Swap by swap: a nanobody against a Terrabacteria group thioesterase

Target, a thioesterase from the Terrabacteria group: MTRTEPSEFVAATDFVVDELNAVSLRGHVQLGTNHHTPWGVVHGGLFTTIVESAASIGASFAVNEYGQFAVGVHNATDFLRPGSSGLALVEATALHQGRTQQLWEVIITDDASSKVLARGQLRLLLNPRI

Starting nanobody, numbered sequentially rather than by an antibody scheme: QVQLVESGGGSVQAGGSLRLSCAASGTTLRSRALGWFRQAPGKEREGVAALIAVLGSTYYADSVKGRFTVSLDNAKNTVYLQMNSLKPEDTALYYCAADKIRINPDYLPVEYAYWGQGTQVTVSA

Computed backbone of the complex, before any changes:
């Protein structure tokens, strides 16, 4: 399973993975004006996309050595506070890792204030890679 | 401490093939963004290929698409660059590099945190 180019949509998040293992992922994003709605706050869709990406990367890392990858099938993300600028920390944690599905929680926190900006869960199916 | 060591360079006639290897210690390559770069004398270093194994993503410079293939052997913690149909303009010092995974489509021009020493590839006409 090999893709030649990542999508422009996912790339626009500017999400960076700092640490990754089979049960957790830590990362960050530097929020800026390129993430904003016309009203000067971060679009909620950025957080939803980061939840999807962080959980998908974590789940896929956990199963890649078994010839599998993970595909999200349900994303539930709550937008708890508006973001605007600055460093946001992303923490993803596996809640359930079964033979055919996984569930991951992702929490996005403003570094400066320590307040949670968004919290999401992604349920994923595990698929063979070929 | 992360170390990257390239090997497999050498001289080959145009149309030939070489496989470069980059073995890593101090990090697990499948958790990283991986790149191959090259620098010809008197030119700037340019990106050749990139791989993010966990995403299943590969990226190639237009000049090498269809001829070069990047791959990863998880068990050996080694990334490869298979170079086929080599041309004299592929002559360069080739480096492997590794960095954090960035969700950004433009991996080839991205500066990487860790670099190997390079391995020379020379393609004669």
């Amino acid at each position: 399973m090999t893709r030649t180019e990542p999508s422009e949509f996912v790339a626009a998040t500017d999400f960076v993975v700092d640490e990754l293992n089979a049960v957790s992922l830590r990362g960050h994003v530097q929020l800026g004006t390129n993430h904003h709605t016309p009203w000067g706050v971060v679009h909620g869709g950025l957080f939803t996309t980061i939840v999807e990406s962080a959980a998908s990367i974590g789940a896929s890392f956990a199963v890649n050595e078994y010839g599998q990858f993970a595909v999200g099938v349900h994303n539930a993300t709550d937008f708890l506070r508006p973001g605007s600028s600055g460093l946001a920390l992303v923490e993803a944690t596996a809640l359930h890792q079964g033979r055919t599905q996984q569930l991951w929680e992702v929490i996005i926190t403003d570094d400066a204030s320590s307040k949670v900006l968004a919290r999401g869960q992604l349920r994923l199916l595990l698929n063979p890679r070929i | 401490q992360v170390q990257l060591v390239e090997s497999g360079g050498g001289s080959v006639q145009a149309g030939g093939s070489l496989r470069l290897s980059c073995a890593a210690s101090g990090t697990t390559l499948r958790s990283r963004a991986l790149g191959w770069f090259r620098q010809a004398p008197g030119k700037e270093r340019e990106g050749v290929a990139a791989l993010i194994a966990v995403l299943g993503s590969t990226y190639y410079a237009d000049s090498v698409k269809g001829r070069f293939t990047v791959s990863l052997d998880n068990a050996k913690n080694t990334v490869y660059l298979q170079m086929n149909s080599l041309k004299p303009e592929d002559t360069a010092l080739y480096y492997c590099a590794a960095d954090k995974i960035r969700i950004n489509p433009d991996y080839l021009p991205v500066e990487y945190a860790y670099w190997g020493q390079g391995t020379q590839v020379t393609v004669s006409a």

All structures and outcomes here were predicted by a model, and none was checked by experiment.

1. The first variant, Y59W with I103P, ranked about level with the starting design, which remained the current lead. In CDR2, Y59 had rested against target E5, whereas tryptophan only grazed target T4. In CDR3, I103 had contacted target V10 and F15, with a backbone hydrogen bond to F15. Proline, which has no amide hydrogen, lost that bond and sat against target A11, D14 and F15. The new contacts may have offset the losses.

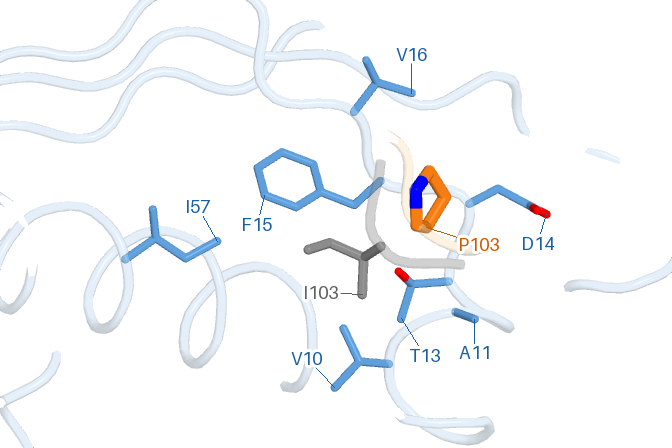
I103P near target V10, A11, D14 and F15, with the old side chain gray, the new one orange and target residues blue. Here and below, any dashes link polar atoms that lie close in one sampled model; the text counts only contacts that most of the models share.

2. R102V came out far behind in the prediction and was dropped. This CDR3 arginine had lain against target V16, and the variant could not be placed reliably on the target. A short, branched valine may have been unable to replace arginine's long aliphatic stem.

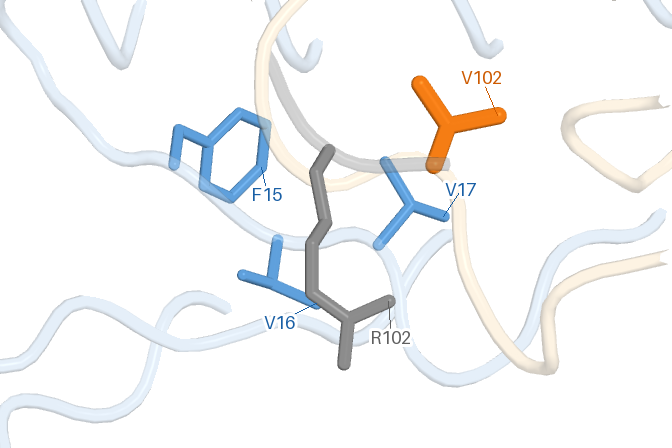
R102V overlaid on the earlier pose, beside target F15, V16 and V17.

3. Combining A53G, K100V and I101L gave a much lower predicted affinity, so none was kept. A53 in CDR2 had only brushed target N64 and R129. In CDR3, K100 had contacted target V16 and formed a salt bridge with target D18, while I101 had paired backbones with target V17. No dependable pose emerged. Losing the salt bridge was a plausible cause, but the swaps were not separated.

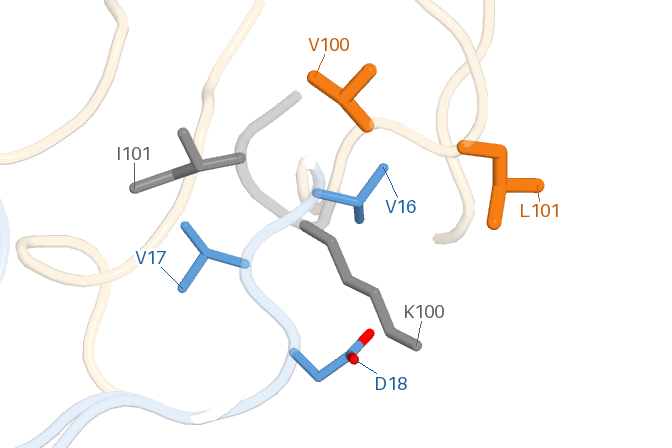
K100V and I101L overlaid on the earlier pose, beside target V16, V17 and D18.

4. With I103L, the nanobody was expected to be a much stronger binder, and it became the current lead. Leucine kept the contacts with target V10 and F15 and the backbone bond to F15, and it also reached target I57. It matches isoleucine in size but branches farther from the backbone, which probably suited the shape of this hydrophobic patch.

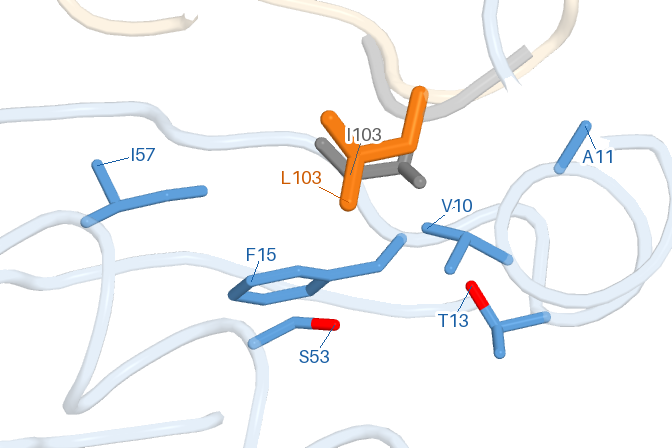
I103L among target V10, F15 and I57.

5. L103F ranked far lower, and leucine stayed. Its contacts with target V10, F15 and I57 gave way to an uncertain pose. The rigid aromatic ring may have been too bulky to sit as leucine did.

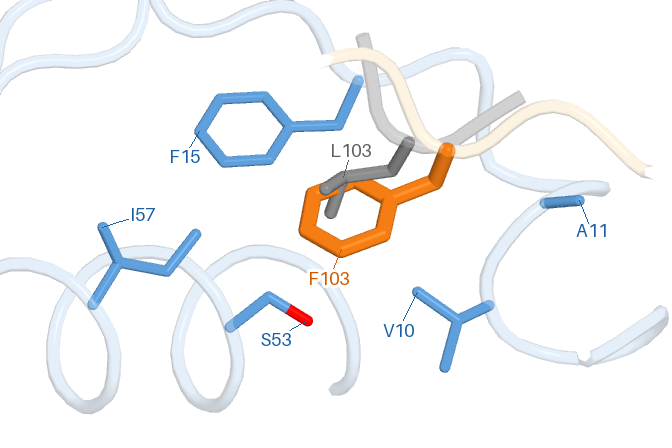
L103F with target V10, F15, S53 and I57.

6. Together, K100H and L103V were predicted to impair binding severely and were discarded. Histidine still touched target D18 but lost the salt bridge and the contact with target V16. Valine held only target V10, giving up F15, I57 and the backbone bond. Histidine is mostly uncharged and valine is shorter than leucine, so either swap could have contributed.

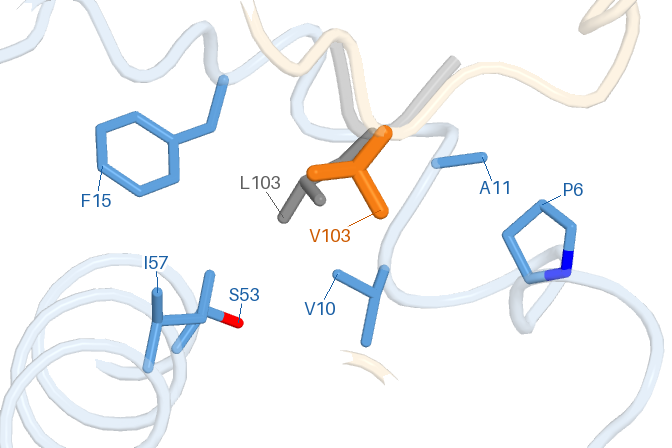
L103V near target V10, F15 and I57.

7. Pairing G56S with L103F left the variant far behind the current lead in the prediction, and neither swap was retained. In CDR2, serine hydrogen-bonded to target R129, which glycine had hardly touched. Phenylalanine contacted target V10, F15 and I57 but lacked the backbone bond to F15, and binder R30 lost contact with target E65. Given variant 5, phenylalanine was the likelier cause.

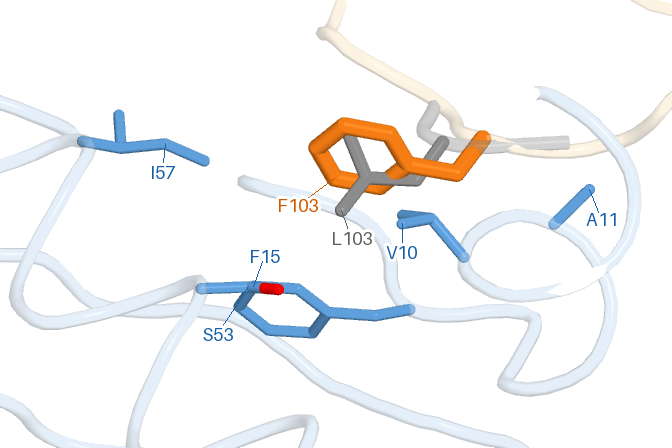
L103F in this variant, beside target V10, A11, F15 and I57.

8. P105R ranked higher and was carried forward. The CDR3 proline had rested on target P6 and A11, while arginine merely skimmed P6, and binder R30 lost its contact with target E65. These thinner contacts did not explain the gain.

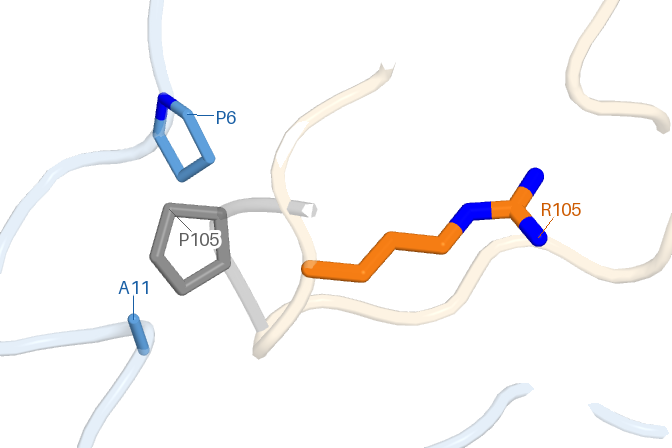
P105R beside target P6 and A11.

9. Predicted affinity was lower with N104D, so the current lead stood. This CDR3 asparagine had lain against target D14 and hydrogen-bonded to it. Aspartate made only glancing contact with target P6, A11 and D14, probably because the two carboxylates repelled each other.

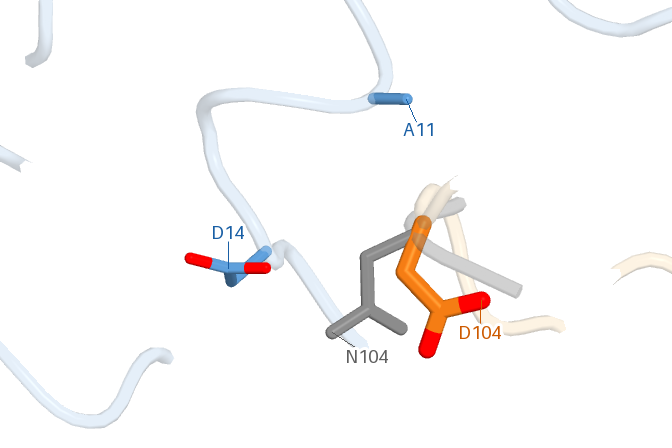
N104D beside target A11 and D14.

10. A113E came out ahead in the prediction and joined the current lead. Neither residue at this CDR3 position made lasting contact with the target, but binder Y107 gained contacts with target T4 and E5. The benefit may have been indirect, through a shift in the loop.

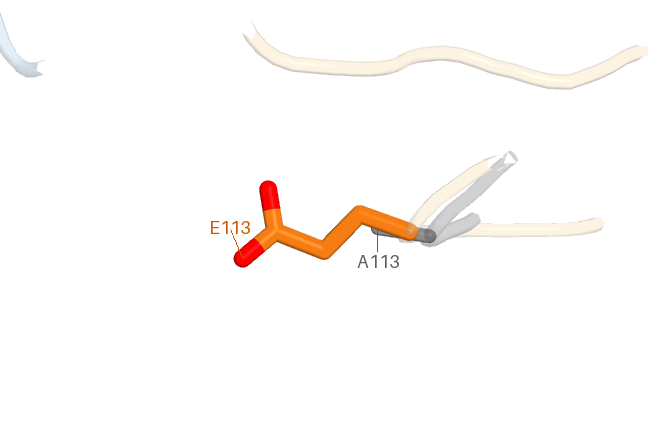
A113E, with no target residue close enough to be drawn.

11. The triple swap A53P, L108N and P109S was predicted to improve binding, and all three were kept. Where A53 had barely reached target N64 and R129, the backbone of P53 hydrogen-bonded to R129. CDR3 positions 108 and 109 had no persistent target contact before or after. Proline may have steadied CDR2, though no single swap could be credited.

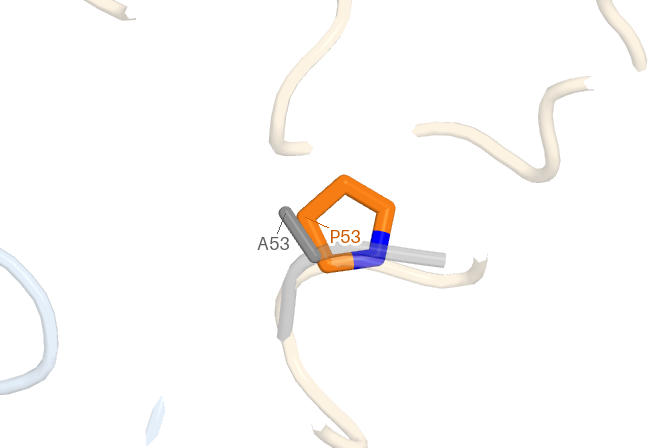
A53P, with no target residue near enough to appear.

12. I101M was expected to give a weaker binder and was set aside. Methionine preserved both the packing and the backbone bond with target V17, but binder L55 lost contact with target I57. The longer, more flexible side chain may have disturbed the neighbouring hydrophobic packing.

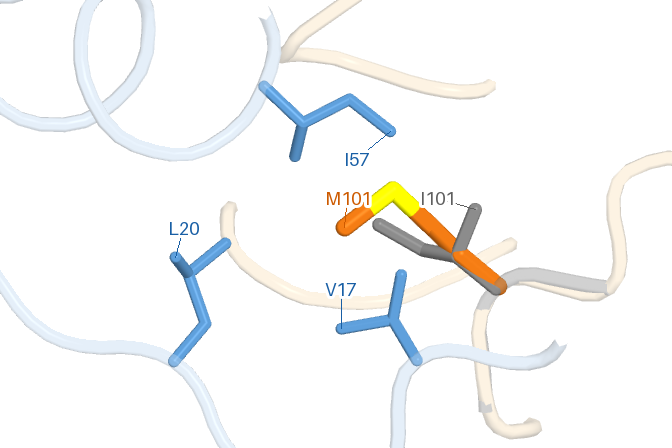
I101M with target V17, L20 and I57.

13. A variant carrying R30V, V54K and L55F ranked far lower and went no further. R30 in CDR1 had lain against target F61 and bonded to its backbone. In CDR2, V54 had nestled against target I57, S60 and F61, and L55 against I57. The variant had no trustworthy pose. Putting lysine on a largely nonpolar surface may have been costly, but so might losing the arginine or enlarging the leucine.

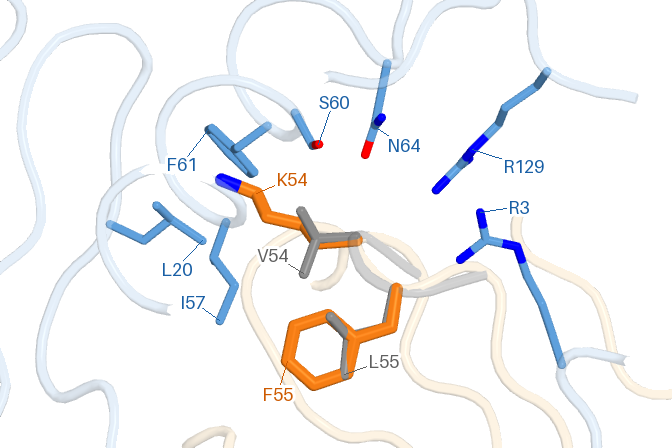
V54K and L55F overlaid on the earlier pose, near target I57, S60 and F61.

14. Predicted affinity was higher with Y59F and N104T, making this variant the current lead. Tyrosine had only brushed target T4 and E5, whereas phenylalanine settled against target T2 and T4. Threonine stayed against target D14 without asparagine's hydrogen bond. Binder framework residue F37 gained contacts with target M1 and T2, and binder A50 with T2, although binder L55 lost target I57. Closer packing around the target's N-terminus may have explained the gain, with neither swap isolated.

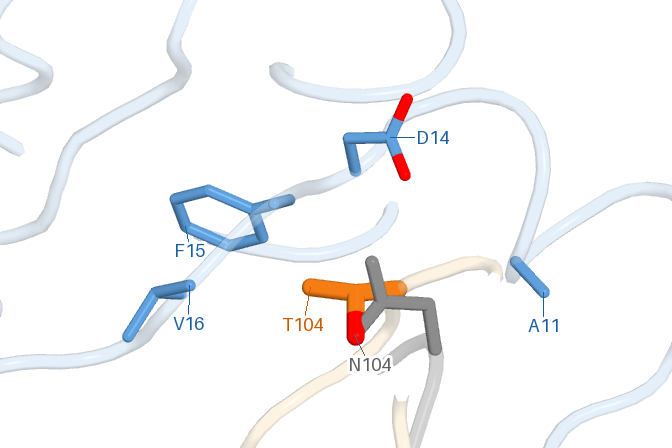
N104T near target A11, D14, F15 and V16.

15. Y112F fell behind in the prediction, and tyrosine was retained. This CDR3 residue had contacted target M1 and R3 and hydrogen-bonded to the backbone of target T2. Phenylalanine kept only R3, and binder A50 also lost T2. The hydroxyl probably helped hold the target's N-terminus in place.

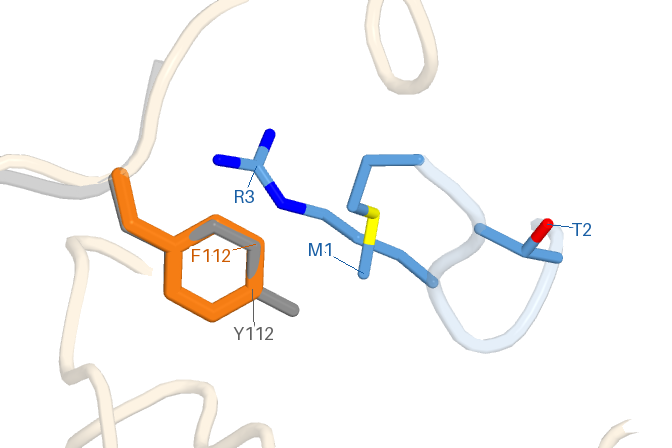
Y112F beside target M1, T2 and R3.

The best design overall was variant 14, carrying A53P, Y59F, I103L, N104T, P105R, L108N, P109S and A113E. It ranked far higher than the start, and its interface was predicted with confidence.

Final nanobody: QVQLVESGGGSVQAGGSLRLSCAASGTTLRSRALGWFRQAPGKEREGVAALIPVLGSTFYADSVKGRFTVSLDNAKNTVYLQMNSLKPEDTALYYCAADKIRLTRDYNSVEYEYWGQGTQVTVSA

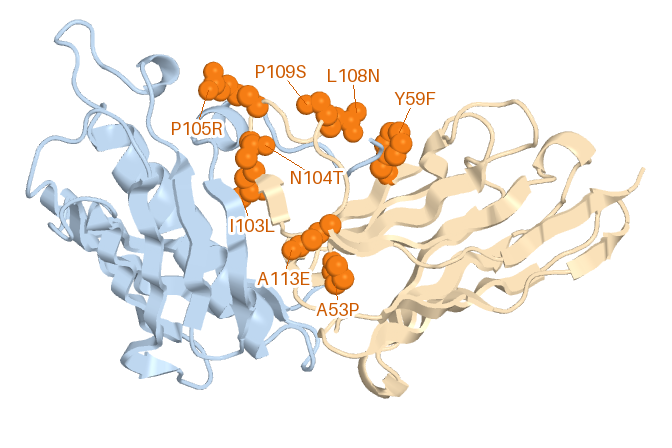
The final complex, with the target pale blue, the binder pale orange and side chains that differ from the start as orange spheres.

For this target, the predictions favored a CDR3 running along the strand from target F15 to D18, with backbone bonds from binder I101 and L103 and a salt bridge from binder K100 to target D18. Leucine was the best residue tried at 103, against target V10 and F15, although its contact with target I57 did not persist in the final model. Isoleucine was preferred to methionine at 101, and arginine to valine at 102. Near target D14, the favored pattern was a neutral polar residue at 104 and arginine at 105, which formed a salt bridge with D14 in the final complex.

On the target's I57 to F61 helix, the best design kept binder R30 and a small hydrophobic V54. Around the target's N-terminus it used the binder aromatics F37, F59, Y107 and Y112, plus a salt bridge from binder D99 to target R3.

The predictions argued against phenylalanine at binder position 103, a negative charge at 104 and removing the hydroxyl of Y112. Valine at 103, replacing K100 and lysine at 54 also looked unfavorable, but were seen only alongside other swaps.